The target was a DUF600 family protein from Actinomycetes.

Target sequence: MTKPLGPEAQSEILSAITARLQMVLPAGWRHLQIDYTAVGDTVISGGLLRMENGGMVGVALPEDVDERFGALRAGMANPETGAWLHATYRLDYPDAATVEYDRQQMPLWDDAPSGADCTRELELYPRAAEFVPEWMRERLTSR

Starting minibinder: MKSKAILVNLIVREIKERGYDTDEVIRIFLEKSEMTEEFKKEIKEEVKKQSGNKKDYKHEFFVKQ

A model of the two together, with the target as the first chain:
Amino acid sequence: MTKPLGPEAQSEILSAITARLQMVLPAGWRHLQIDYTAVGDTVISGGLLRMENGGMVGVALPEDVDERFGALRAGMANPETGAWLHATYRLDYPDAATVEYDRQQMPLWDDAPSGADCTRELELYPRAAEFVPEWMRERLTSR
Amino acid sequence: MKSKAILVNLIVREIKERGYDTDEVIRIFLEKSEMTEEFKKEIKEEVKKQSGNKKDYKHEFFVKQ
Repeated sequence: MTKPLGPEAQSEILSAITARLQMVLPAGWRHLQIDYTAVGDTVISGGLLRMENGGMVGVALPEDVDERFGALRAGMANPETGAWLHATYRLDYPDAATVEYDRQQMPLWDDAPSGADCTRELELYPRAAEFVPEWMRERLTSR
Repeated sequence: MKSKAILVNLIVREIKERGYDTDEVIRIFLEKSEMTEEFKKEIKEEVKKQSGNKKDYKHEFFVKQ
């Protein structure tokens, strides 16, 4: 429970995400982007699917994919830099997947993360003071 | 779980990464949805906003398999 995920375990979770998406994506898909963002217990995610005919549609993540991103975030946290706040996952037809993470930038939410979100984030995933972003520090100093 | 801000960002990133024409993407996307003139405006504004800092996504796109 308290062990962080090594690279192999991270890869296994990402492979499970990719396999699941390949099972549910409609015929004719070409590119999927997923943004998974979290601060504290607040999670906001979504995807954009591009079809071979040029169509684009917004999609919700399957619940088990959301859960796997959550497990990945928890397992990648470390006591120096905390957890990442944003993962960008891309899948190109037929099977080329990439992912990138960001531990610093404020998520692009309709309503910015609250002070309570930021307090909870540091309770769940502590980090050294120099790795707490300025925007987060500002929200922690209640007002 | 779906956020307007997340969707706008995804669309804008797709336009910029793939070199699509913004008006064409809006036309194609909106033919299949109930999206409004407000949504179109947000996409156009966000495309302009992100054009000033363009170092991040171009390199990512070409490094992947």

All structures, and the binding outcomes judged from them, were computed rather than measured.

In the first step, the L7K, V25I variant was predicted to be a far worse binder than the starting design, which remained the incumbent. Leu7, in the binder's first helix, had grazed target Leu48 and Gly58, while Val25, in the second, had rested against target Met56. The variant could not be placed reliably. A charge near nonpolar surface may have been costly, but neither substitution was tested alone.

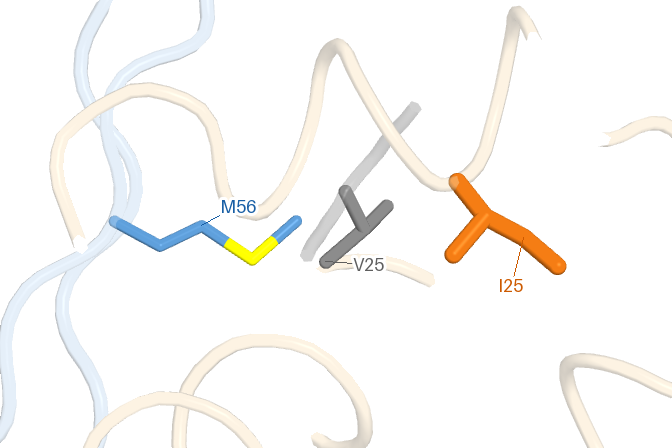
V25I overlaid on the earlier pose, with the old side chain gray, the new one orange and target Met56 blue. Only one of the repeated predictions is pictured each time, with dashes for its possible hydrogen bonds; only those that persist from model to model count as bonds in the text.

With I6L, E14A, H59K and F62G, binding was expected to fall sharply, and no dependable pose emerged. Of the binder residues replaced, Ile6 had touched the target lightly, and His59 and Phe62 had made no lasting contact. Binder Glu14, however, had hydrogen-bonded to target His31 and Gln33 and paired with Arg50, interactions that alanine cannot supply.

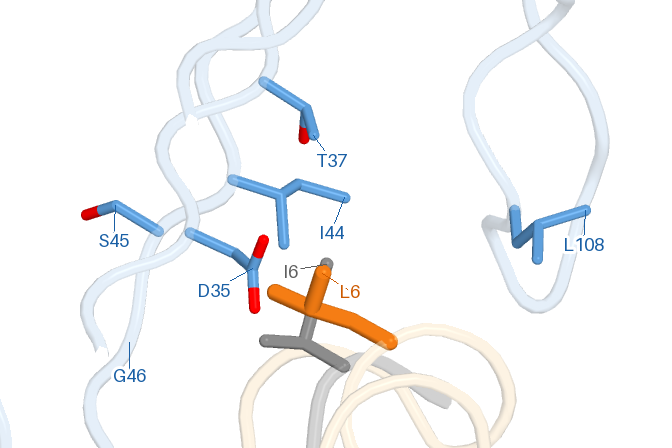
I6L beside target Asp35, Ile44, Ser45 and Gly46.

Modelling of N9K with L10H indicated severely impaired binding. In the first helix, Asn9 had hydrogen-bonded to target Asp35, and Leu10 had lain across target Gln33, Asp35, Gly47 and Leu48. A polar ring may have suited that strand surface poorly, although the variant's placement was too uncertain to tell.

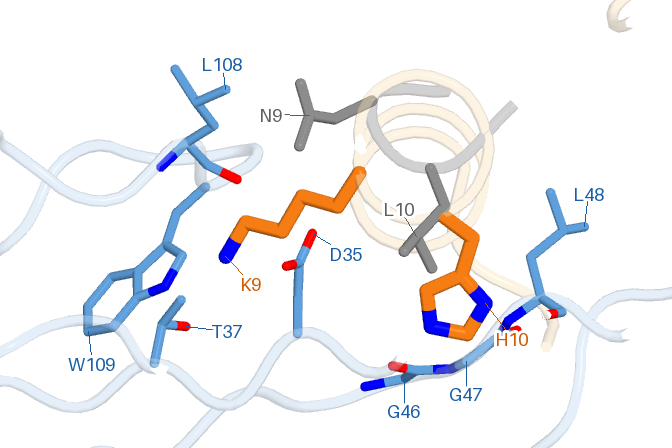
L10H and N9K overlaid on the earlier pose, near target Asp35, Gly47, Leu48 and Leu108.

For I6L, L10F, E14L and R18E, expected binding was much weaker than the incumbent's, with no settled pose. Binder Arg18 had formed a salt bridge with target Asp92, which glutamate would tend to repel. Added bulk at binder position 10 and the lost polar bonds at 14 were equally plausible causes.

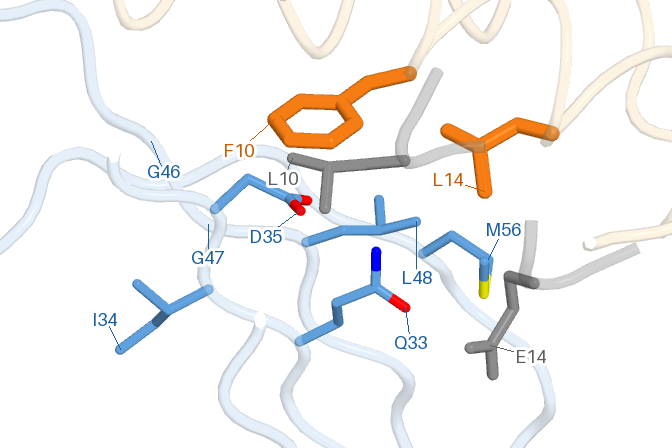
L10F and E14L with target Gln33, Asp35, Leu48 and Met56.

Edited by K4Q and L10A, the binder was predicted to hold the target far less strongly, and it found no reliable position. Its Lys4 had bonded to target Asp110 through the backbone, as glutamine also could. Suspicion therefore fell on alanine, which is too short to cover the surface beneath binder Leu10.

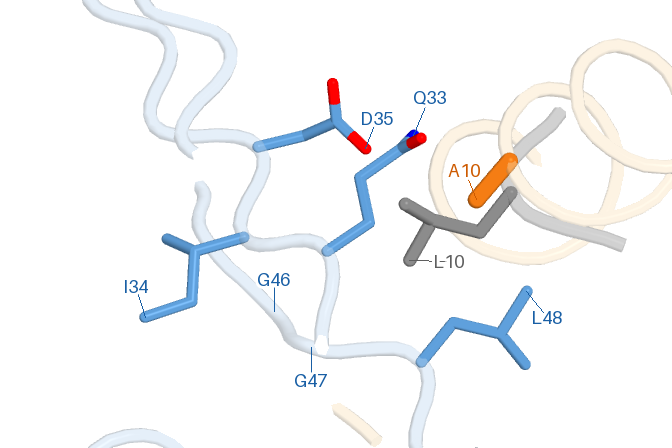
L10A facing target Gln33, Asp35, Gly47 and Leu48.

Predicted affinity for E14M, E17I, R18K and I28M was badly compromised. The substitutions removed the binder glutamates that had paired with target Arg50 and Arg90, and altered the partner of target Asp92. Poorer charge complementarity was a reasonable inference, though no trustworthy pose supported it.

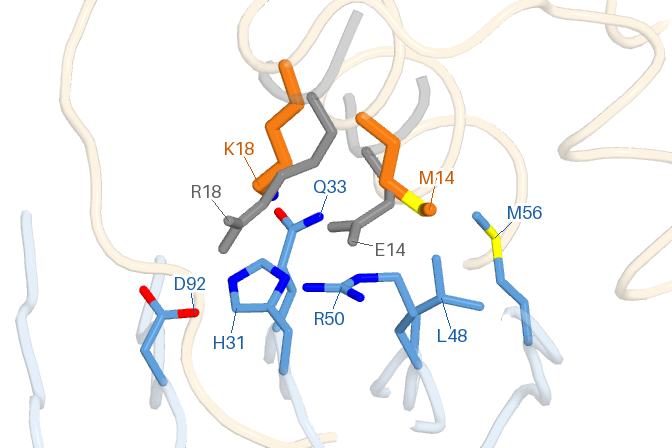
E14M and R18K overlaid on the earlier pose, with target His31, Gln33, Arg50 and Asp92.

The E14T, R18N variant was computed to be a much poorer binder than the incumbent, and its placement was unresolved. The original side chains, a helical turn apart, had both hydrogen-bonded to target His31 and formed salt bridges. Their short, neutral replacements kept polarity but gave up charge and reach.

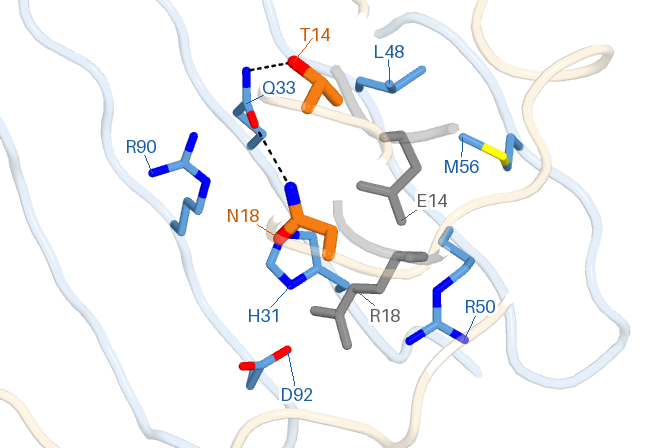
E14T and R18N near target His31, Gln33, Arg50 and Asp92.

Once M1L and I11F were introduced, binding was expected to decrease greatly. The binder's terminal Met1 had only brushed the target, whereas its Ile11 had leaned on target Leu48. An aromatic ring might have crowded that contact, but without a credible pose the cause stayed open.

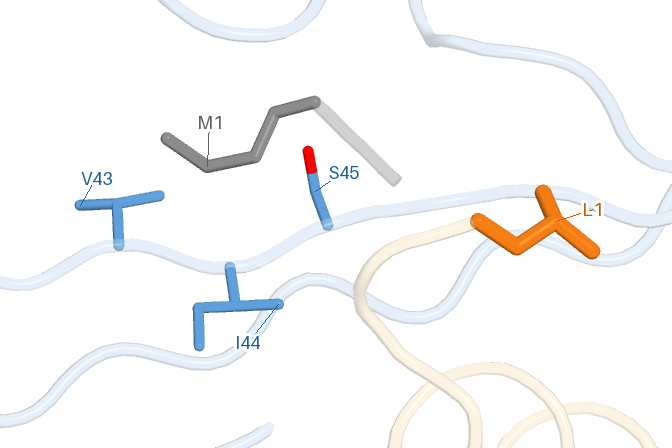
M1L overlaid on the earlier pose, beside target Val43, Ile44 and Ser45.

The prediction for K2L, K32N, H59D and E60V was improved binding, and this variant became the incumbent. Where binder Lys2 had skimmed target Ser45, Leu2 settled against target Gly58, Val59 and Ala60, a patch suited to a nonpolar side chain. V60 also removed an acidic group from beside target Glu100. Binder Asn32 made slight contact around target Met56, and binder Asp59 none that lasted. Elsewhere, binder Phe29 gained target Leu48, while binder Glu14 and Tyr20 drew away from target Met56. No single substitution could be credited.

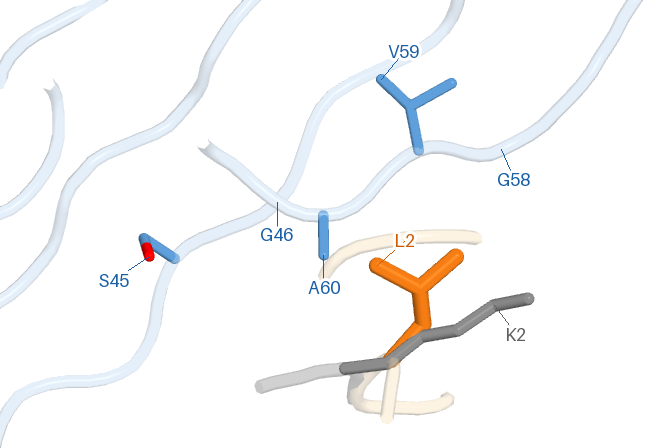
K2L with target Ser45, Gly58, Val59 and Ala60.

For L2H with V25L, binding was expected to be weaker than the new incumbent's. Binder His2 left the patch that leucine had covered and merely grazed target Asp110, while binder Leu25 lost valine's contact with target Met56. A new backbone hydrogen bond between binder Phe29 and that methionine apparently did not compensate.

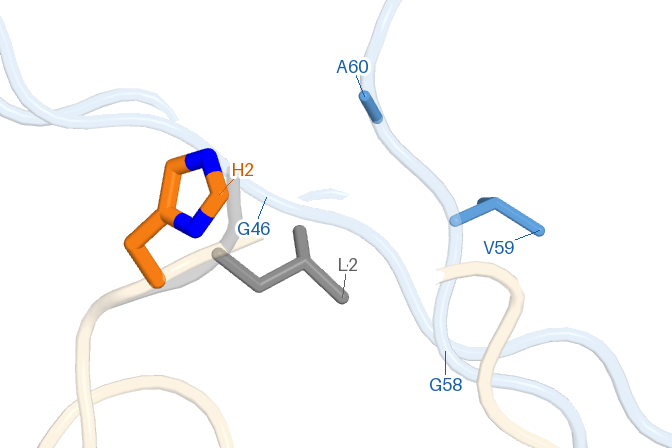
L2H with target Gly46, Gly58, Val59 and Ala60.

Given I11L and S33N, the binder was predicted to bind more strongly, and both substitutions were kept. Its Leu11 met target Leu48 as isoleucine had. In the loop after the second helix, Ser33 had made no stable contact, but Asn33 hydrogen-bonded to the backbone of target Met56 and Gly58 and lay against Val57. Binder Asn32 now bonded to the same strand. Amides can both donate and accept hydrogen bonds, which suits them to exposed backbone and plausibly explained the gain, although S33N was not isolated.

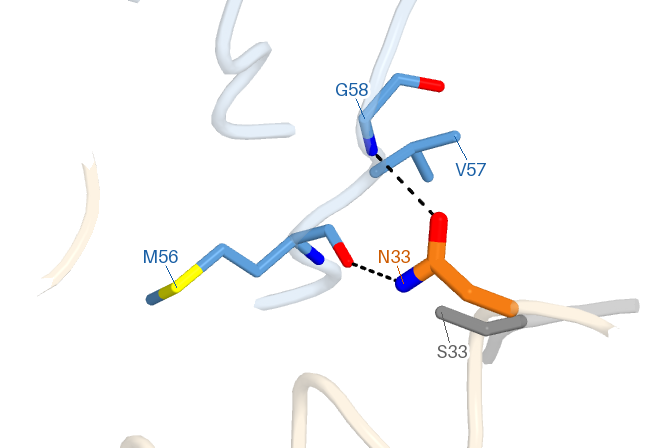
S33N alongside target Met56, Val57 and Gly58.

Computed affinity for L2Y, I6V, N9Y and R13W was greatly reduced, and no pose could be trusted. Target Asp35 had received a hydrogen bond from binder Asn9 and a salt bridge from binder Arg13. Bulky aromatics probably disrupted that arrangement, while the other substitutions reshaped side chains already fitted against the target.

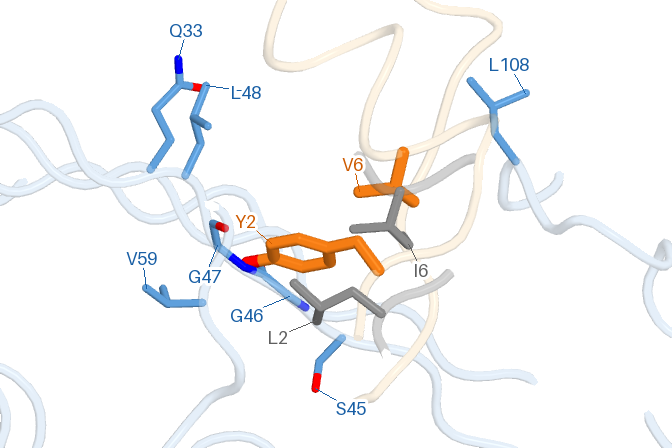
L2Y and I6V overlaid on the earlier pose, near target Ser45, Gly46 and Val59.

The L2N, N9R, L10Y, R18L variant was modelled as a far worse binder than the incumbent. It gave up the leucine contacts at binder positions 2 and 10 along with the salt bridge to target Asp92. With no secure placement, these losses could not be weighed separately.

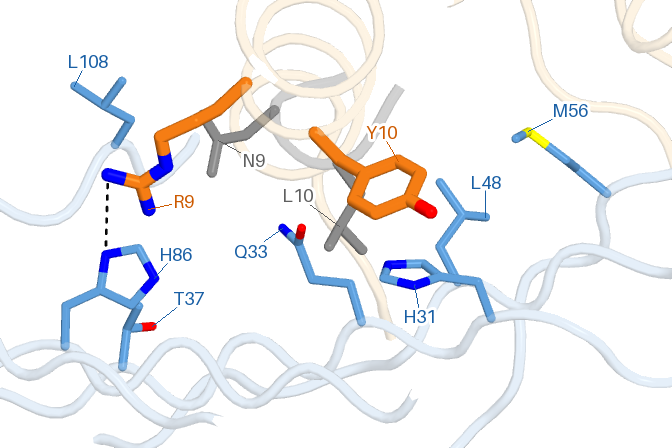
L10Y and N9R among target Gln33, Leu48, His86 and Leu108.

With N9R and R18D, binding was expected to drop steeply. Both new residues nevertheless formed salt bridges, Arg9 with target Asp35 and Asp18 with target Arg50. Gone were binder Arg18's links to target His31 and Asp92, and the hydrogen bonds from binder Lys4 and Asn32. The new ion pairs seemed to be worth less than the network they displaced.

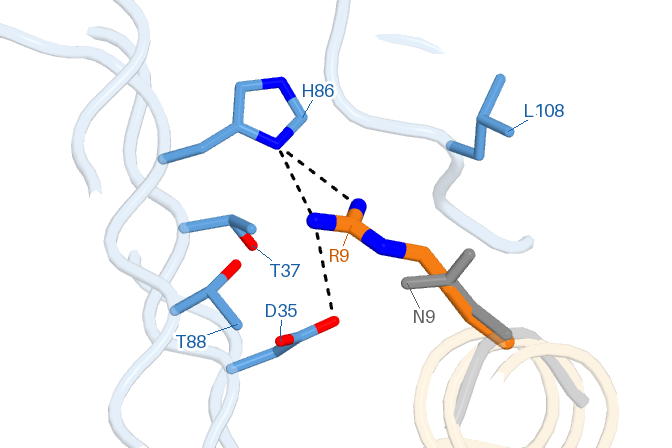
N9R near target Asp35, Thr37, His86 and Thr88.

Modelling of K4R, I6K, L7I and V63A pointed to heavily impaired binding and left the pose undetermined. In the incumbent, Ile6 had nestled against target Asp35, Ile44 and Gly46. Confining a charged lysine there may have been unfavorable despite the nearby aspartate, though binder Val63's contact with target Gly54 was also at stake.

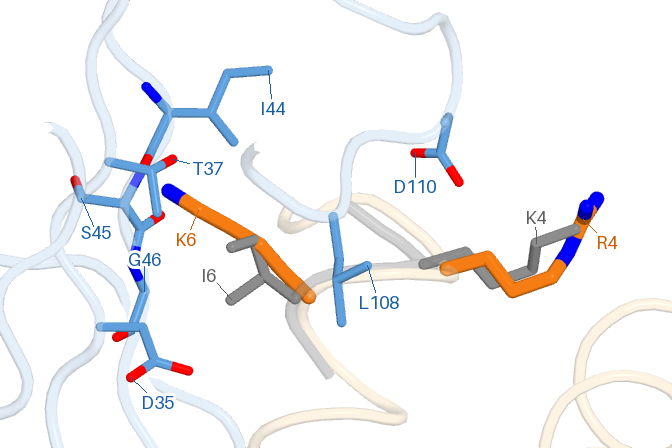
I6K and K4R overlaid on the earlier pose, with target Asp35, Ile44, Gly46 and Asp110.

For L10Q with K16F, predicted binding was far weaker than the incumbent's. Binder position 16 had no lasting contact before or after. Binder Gln10 gained hydrogen bonds to target Asp35 and the backbone of Gln33 and Gly46, but binder Ile6 and Asn9 both lost their hold on that aspartate. The new bonds probably failed to repay this disturbance and the cost of stripping water from an amide.

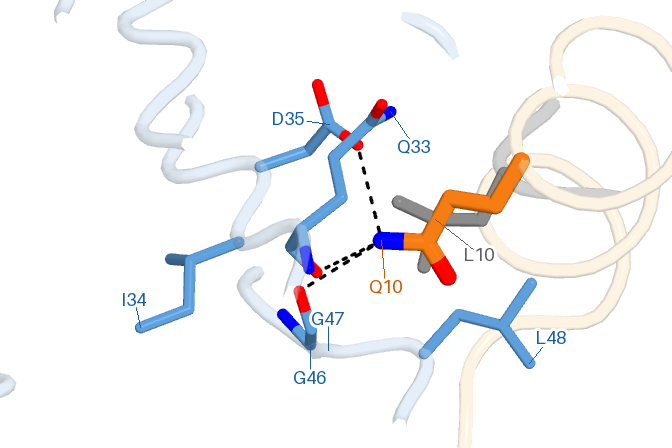
L10Q against target Gln33, Asp35, Gly46 and Leu48.

After S3N, I6S, N33L and F61N, the binder was expected to bind much less strongly, and it could not be positioned with assurance. Leucine could not reproduce binder Asn33's side-chain bonds to the target backbone, and serine offered less nonpolar surface than binder Ile6. The hydrogen bond from binder Ser3 to target Asp110 was also put at risk.

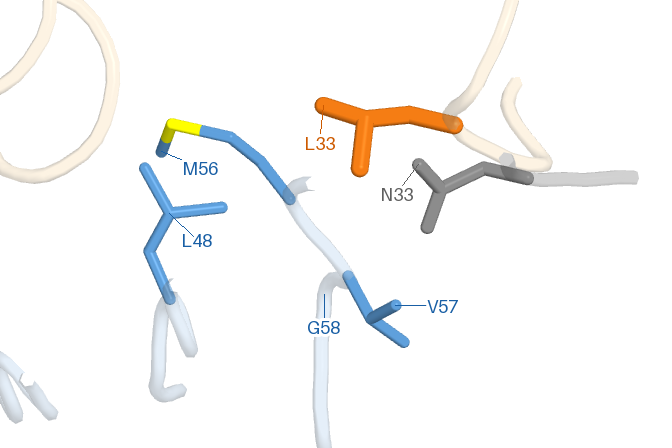
N33L beside target Leu48, Met56, Val57 and Gly58.

Modelled affinity for S3N, N32K, N33K and F61Q was severely compromised. The binder shifted, neither new lysine engaged the target steadily, and binder positions 3 and 4 lost their hydrogen bonds to target Asp110. Fresh contacts, including binder Asn3 with target Ile44 and binder Gln61 with target Tyr101, appeared to be poor replacements.

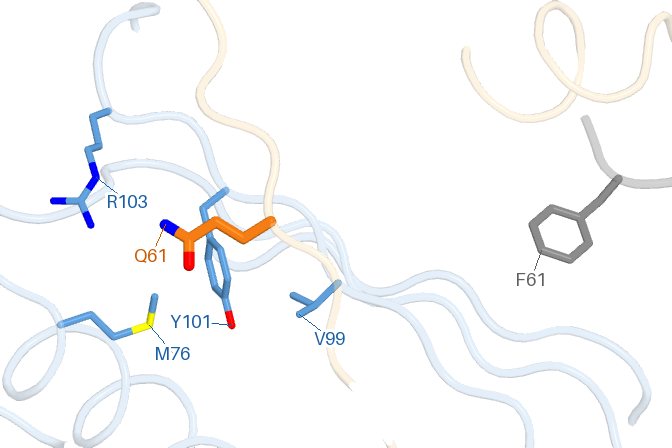
F61Q with the old binder overlaid on the new pose, near target Met76, Val99, Tyr101 and Arg103.

The I6L, K64N variant was predicted to be a better binder than the incumbent, and replaced it. Binder Leu6 kept isoleucine's contacts with target Asp35, Ile44 and Gly46 and added Ser45, while binder position 64 remained unengaged. A closer fit by leucine was thus the likelier explanation, though unproven. I6L had also appeared in two rejected variants, a reminder that a combination's failure says little about each member.

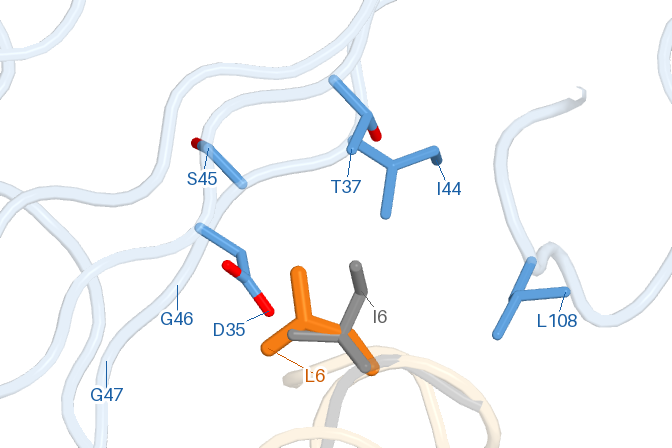
I6L against target Asp35, Ile44, Ser45 and Gly46.

That step gave the best design overall, carrying K2L, I6L, I11L, K32N, S33N, H59D, E60V and K64N. Its interface was modelled with confidence, and its predicted binding was far better than the starting design's.

Final sequence: MLSKALLVNLLVREIKERGYDTDEVIRIFLENNEMTEEFKKEIKEEVKKQSGNKKDYKDVFFVNQ

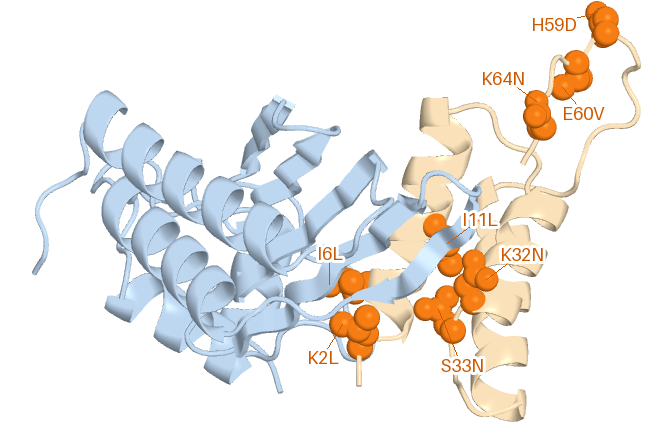
The final complex, with the target pale blue, the binder pale orange and side chains that differ from the start as orange spheres.

For this target, the predictions favored a helix laid across the strands with aliphatic side chains beneath it: binder Leu6 over target Ile44 to Gly46, binder Leu10 and Leu11 at target Leu48, and, just before the helix, binder Leu2 against target Gly58 to Ala60. Polar residues bordered this core. Binder Ser3 and the following backbone engaged target Asp110, binder Asn9 and Arg13 held target Asp35, binder Glu14 met target Gln33, and binder Glu17 and Arg18 paired with target Arg90 and Asp92, respectively. Binder Tyr20, Val25, Ile28 and Phe29 covered the area around target Met56 and Leu48, while binder Asn32 and Asn33 offered small amides to the target backbone.

The predictions disfavored variants that put polar or charged residues at binder positions 2 and 6, replaced Leu10 with anything smaller, aromatic or polar, removed Asn9, Glu14 or Arg18, or gave up Asn33 for leucine or lysine. Because substitutions always came in groups, these preferences remained inferences, but extra hydrogen bonds and salt bridges were no guarantee of better predicted binding when they displaced established contacts.